User: A loop proline sits at the heart of this site on a MazF family transcriptional regulator from candidate division MSBL1. The binder is a nanobody.

Target: MPYTRGEVVWGPEPFKSVVRPRPWVVLSNEKHPFHGEEYLAATLTTTKRKEVIEIKEEHWIEGGAPKKSYVAPWVIITLKHGDIQEKIGKLKLDFLEKVVEDLKSYISRKND

Starting binder: EVQLVESGGGLVQAGGSLRLSCVASGITVSGRYMAWYRQPPGNERDWVATIIRDYTEYADSVKGRFTVSRDNAKNTLYLQMNSLEPEDTATYYCWDNRYNIWGQGTLVTVSS

How do they meet?

Advisor: Every structure and binding outcome here comes from computation, and none from measurement. Numbering runs sequentially along each chain, without an antibody scheme.

That proline, target P66, is surrounded by binder Y33 (CDR1), Y37 (framework), T50 (CDR2) and W95 (CDR3). Binder R53 and E57 form salt bridges with target E86 and K67, respectively. Each variant is compared with its parent, the best design so far.

User: Consider I52Y with R98K. Binder I52 in CDR2 rests against target W10, and R98 in CDR3 grazes target G63. Does the pair raise, lower or preserve predicted binding?

Advisor: It lowers it sharply, and no reliable bound arrangement emerges. Tyrosine may be too bulky beside W10, though this variant cannot separate the two replacements.

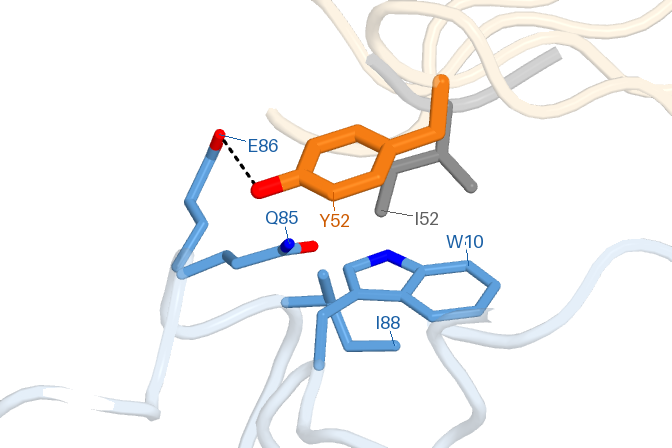
I52Y near target W10, Q85, E86 and I88, with the old side chain gray, the new one orange and target residues blue. These views use one predicted model apiece and draw its polar contacts as dashes; a bond that most other predictions lack is treated as absent in the text.

User: Binder T50 lies against target P66. After T50P, is binding expected to be more or less avid?

Advisor: Far less avid, it seems, with no convincing placement on the target. Proline lacks a backbone NH and may distort the strand that helps cradle P66.

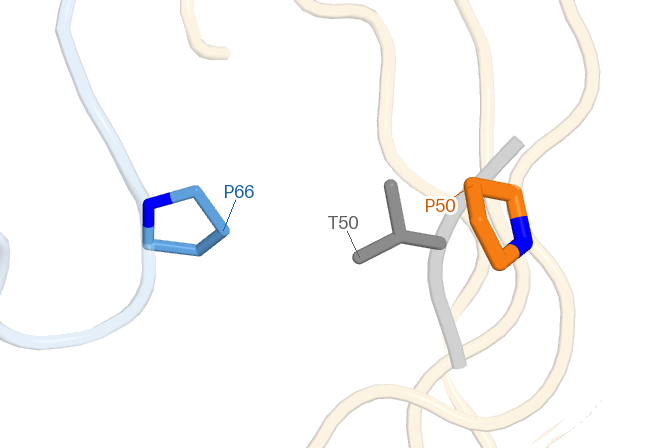
T50P beside target P66.

User: Binder D54 in CDR2 has no stable target contact, and R98 only brushes target G63. Would D54E with R98K be worth keeping?

Advisor: Yes, predicted binding improves, and this variant becomes the parent. E54 still has no steady partner, and K98 still brushes G63. Elsewhere, binder R53 gains a hydrogen bond to target Q85, and binder Y55 shifts from target W10 to P21. The benefit may come from CDR2 settling differently, but neither replacement can be credited alone.

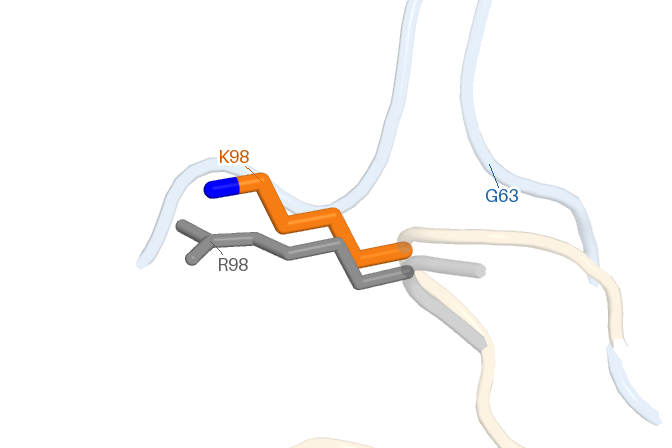
R98K beside target G63.

User: Binder R53 lies against target Q85 and E86, with a hydrogen bond to the first and a salt bridge to the second. True or false: the R53Y variant and the parent bind about equally?

Advisor: False; the variant is predicted to bind far worse and cannot be placed with confidence. Tyrosine has no positive charge to pair with E86, which probably removes an anchor.

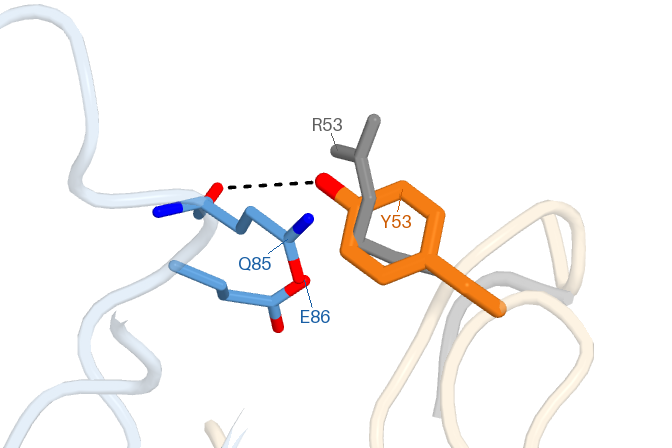
R53Y with target Q85 and E86.

User: In CDR1, binder G31 has no steady contact, while Y33 presses on target P66 and I88. Is G31N with Y33R predicted to improve on the parent?

Advisor: No, it is a large step backward, with no dependable complex. Burying a charge against those nonpolar residues could be costly, although N31 may contribute too.

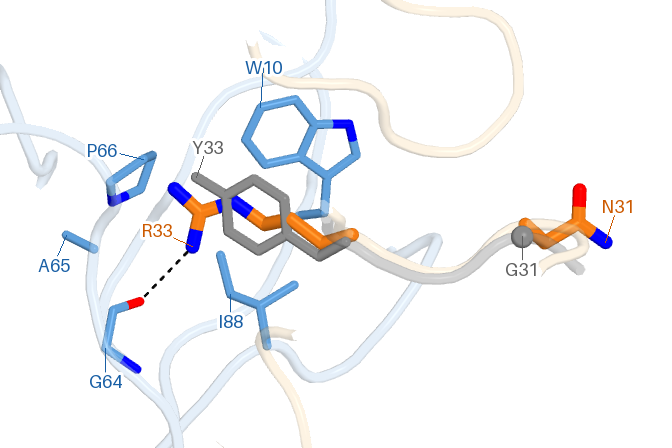
Y33R and G31N with target W10, P66 and I88.

User: Binder T50 touches target P66, and I52 now touches target W10 and E86. Does a variant with T50M and I52V hold on more tightly?

Advisor: Seemingly not; its modelled grip loosens greatly, and its position is uncertain. Methionine may crowd P66, valine may leave a gap, or both.

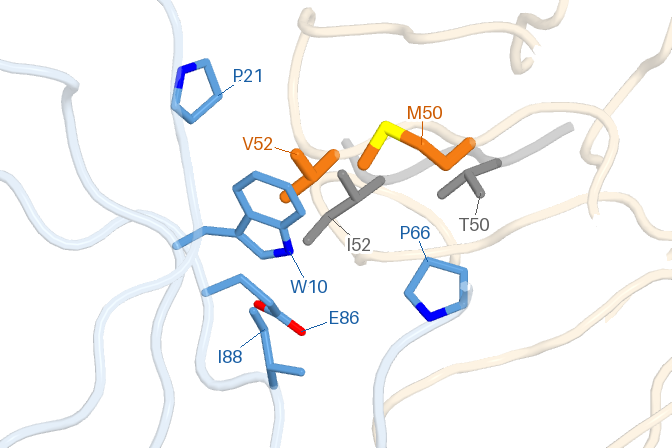
I52V and T50M with target W10, P66 and E86.

User: Consider Y55D with T56A in CDR2. Binder Y55 leans on target P21, and T56 skims target R20. Does predicted binding rise, fall or hold?

Advisor: It falls. D55 keeps the P21 contact and adds a hydrogen bond to target W10, while A56 still skims R20. The new bond may not repay the loss of an aromatic surface, though the alanine could also matter.

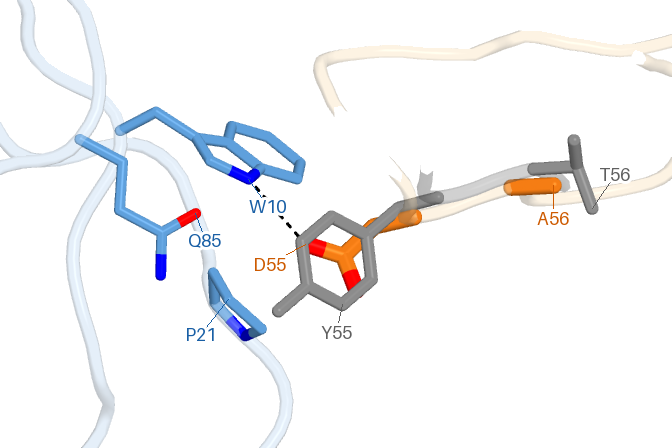
Y55D and T56A with target W10, P21 and Q85.

User: Binder K98 makes only glancing contact with target G63. After K98T, is binding more or less avid?

Advisor: Much less avid, the prediction suggests, and no trustworthy complex forms. So faint a contact does not explain the loss. A long, positive side chain may matter for CDR3 shape or overall electrostatics.

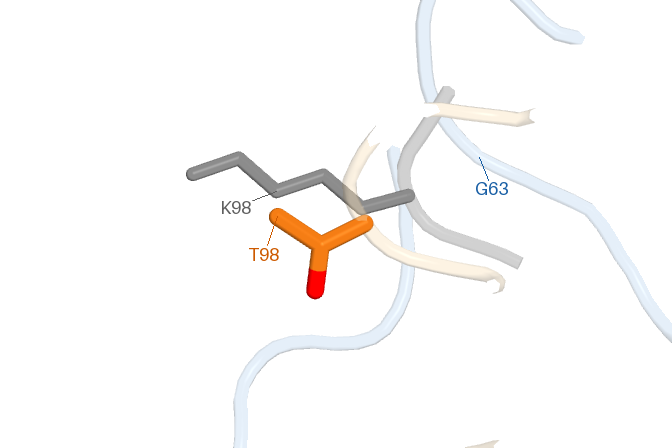
K98T beside target G63.

User: Binder N97 in CDR3 hydrogen-bonds to the backbone of target G64 and I88, while K98 grazes target G63. Would N97Q with K98R be worth adopting?

Advisor: No, computed binding declines steeply, leaving no clear bound arrangement. Glutamine's extra carbon could misalign the amide between its two backbone partners. The starting design docks with R98, so Q97 is the likelier cause, though it is not isolated.

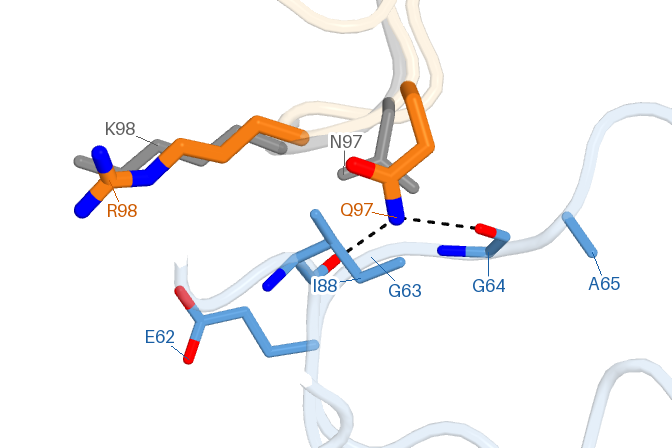
N97Q and K98R with target G63, G64 and I88.

User: Binder Y33 covers target P66 and I88. The claim is that the Y33T variant binds about as well as the parent. True or false?

Advisor: False; it is predicted to bind far worse. T33 hydrogen-bonds to target W10 and E86, and its backbone also bonds to E86. However, binder R53 loses its hydrogen bond to target Q85, and binder E57 its salt bridge to target K67. New polar contacts apparently cannot make up for these and the lost nonpolar packing.

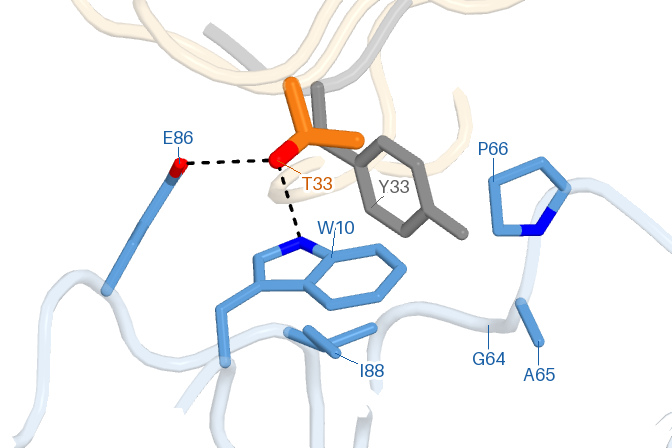
Y33T with target W10, P66, E86 and I88.

User: Binder Y55 sits against target P21. Is Y55K predicted to be an improvement on the parent?

Advisor: No, it is a major setback, with no reliable docking. A flexible, charged lysine probably substitutes poorly for a flat ring against proline.

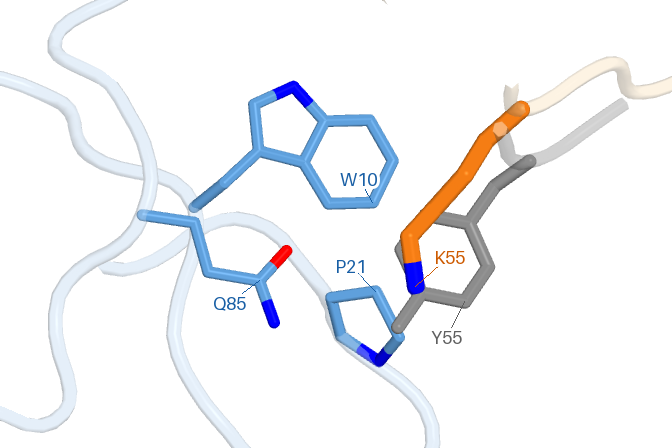
Y55K with target W10, P21 and Q85.

User: Binder G31 has no lasting contact with the target. Does the G31A variant hold on more tightly?

Advisor: Seemingly not; its predicted grip stays similar, so the parent keeps glycine. A31 just reaches target E86, and a methyl group at the rim probably buries too little surface to matter.

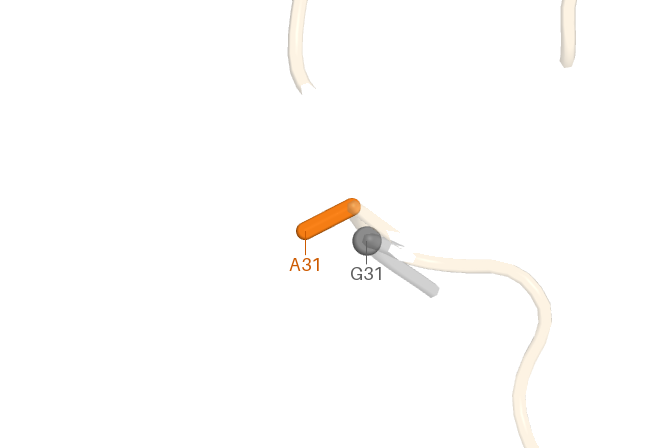
G31A, with no target residue close enough to be drawn.

User: Consider N100G. Binder N100 in CDR3 hydrogen-bonds to the target's E57, in a helix. Does the replacement raise, lower or preserve binding?

Advisor: It lowers predicted binding. G100 has no steady contact, and the hydrogen bond from binder R53 to target Q85 moves to that residue's backbone. Losing the bond to target E57, or loosening CDR3, could account for the decline.

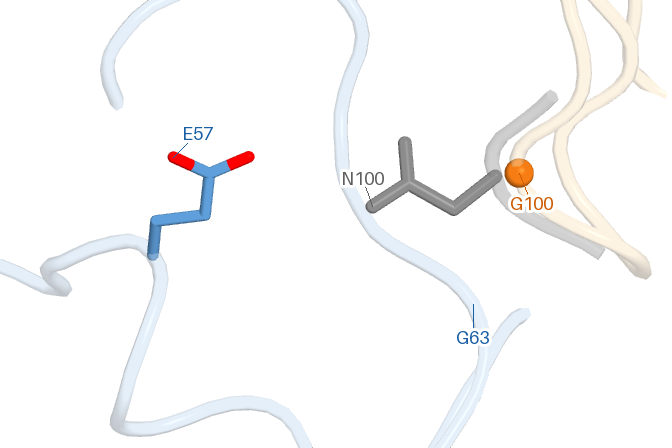
N100G with target E57 and G63.

User: Binder Y33 contacts target P66 and I88, and R53 engages target Q85 and E86. After Y33R with R53G, is binding more or less avid?

Advisor: Far less avid in the model, which finds no credible placement. The pair puts a charge at a nonpolar patch and removes a salt bridge, and either might be enough.

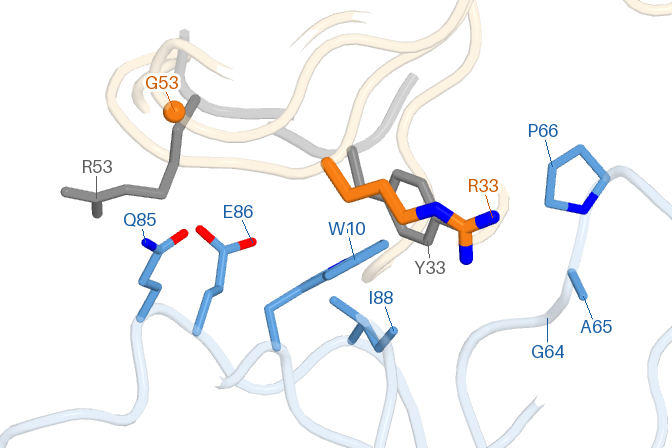
Y33R and R53G with target P66, Q85, E86 and I88.

User: Y55H changes the binder ring that meets target P21. Would it be worth keeping?

Advisor: No, expected binding drops heavily, and the complex is poorly defined. Histidine is smaller and more polar than tyrosine, so being aromatic seems insufficient here.

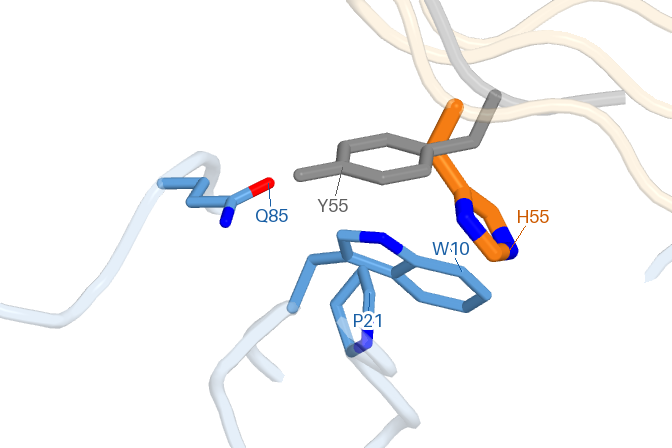
Y55H with target W10, P21 and Q85.

User: Y33M replaces the binder ring lying on target P66 and I88. True or false: this variant and the parent bind about equally?

Advisor: False; the variant is predicted to bind better and becomes the parent. M33 keeps both contacts and also reaches target W10. A flexible, nonpolar chain plausibly fits among the three better than rigid tyrosine, short threonine or charged arginine.

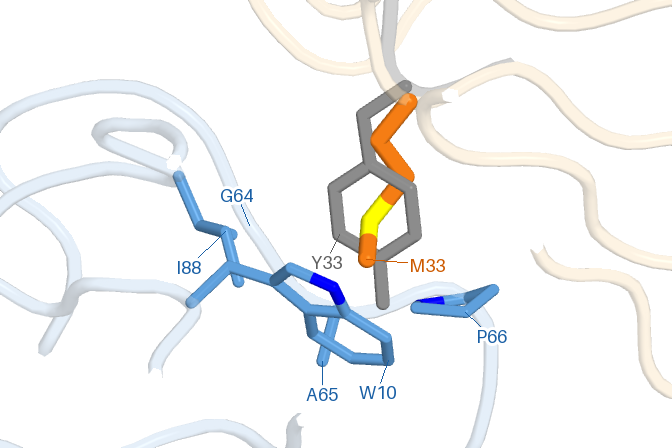
Y33M with target W10, P66 and I88.

User: In this parent, binder I52 touches target W10 and E86, and the backbone of binder T56 hydrogen-bonds to target R20. Does a variant with I52V and T56D grip more tightly?

Advisor: Seemingly not; its predicted hold is much weaker. D56 keeps the backbone bond, but V52 touches only W10. Binder R53 also loses its hydrogen bond to target Q85 and its packing against E86. The shorter valine may undermine R53, or the added negative charge may disturb CDR2; the two effects are not separated.

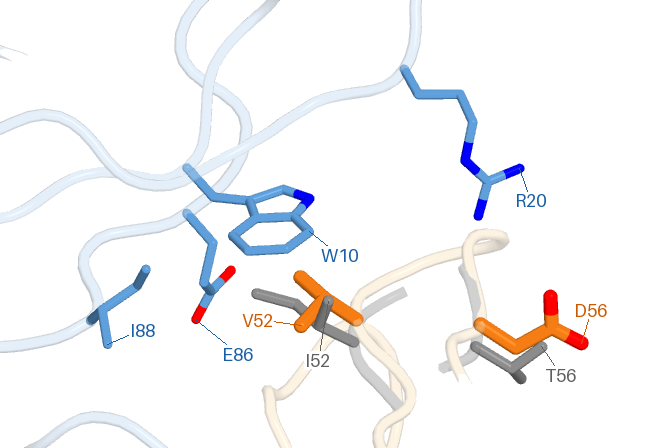
I52V and T56D with target W10, R20, E86 and I88.

User: Which design comes out best overall?

Advisor: The one carrying Y33M, D54E and R98K. It is predicted to bind far better than the start, with moderate confidence in its modelled interface.

Final binder: EVQLVESGGGLVQAGGSLRLSCVASGITVSGRMMAWYRQPPGNERDWVATIIREYTEYADSVKGRFTVSRDNAKNTLYLQMNSLEPEDTATYYCWDNKYNIWGQGTLVTVSS

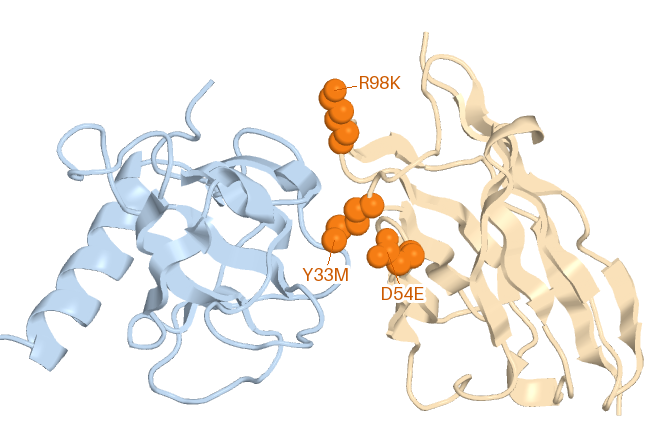
The final complex, with the target pale blue, the binder pale orange and the side chains changed by Y33M, D54E and R98K as orange spheres.

User: What does this target want from a binder?

Advisor: The predictions favor nonpolar cover for target P66, I88 and W10. Methionine at binder position 33 reaches all three, while binder Y37, W47, T50 and W95 enclose P66. In CDR2, they favor isoleucine at 52 against target W10 and E86, and tyrosine at 55 against target W10 and P21.

Around that core, they favor well-placed polar groups. Binder R53 pairs with target Q85 and E86, binder E57 with target K67, and binder Y37 and N97 with the target backbone. Binder E54 and K98 are favored as a pair, despite little direct contact. Asparagine also beats glycine at binder position 100, although its hydrogen bond is not among the final contacts.

They disfavor short polar or charged residues at binder position 33, proline at 50, threonine at 98 and the loss of R53. Every variant altering binder I52, Y55 or N97 also fares worse, though often alongside a second replacement. Extra hydrogen bonds do not appear to pay when they come at the cost of nonpolar packing.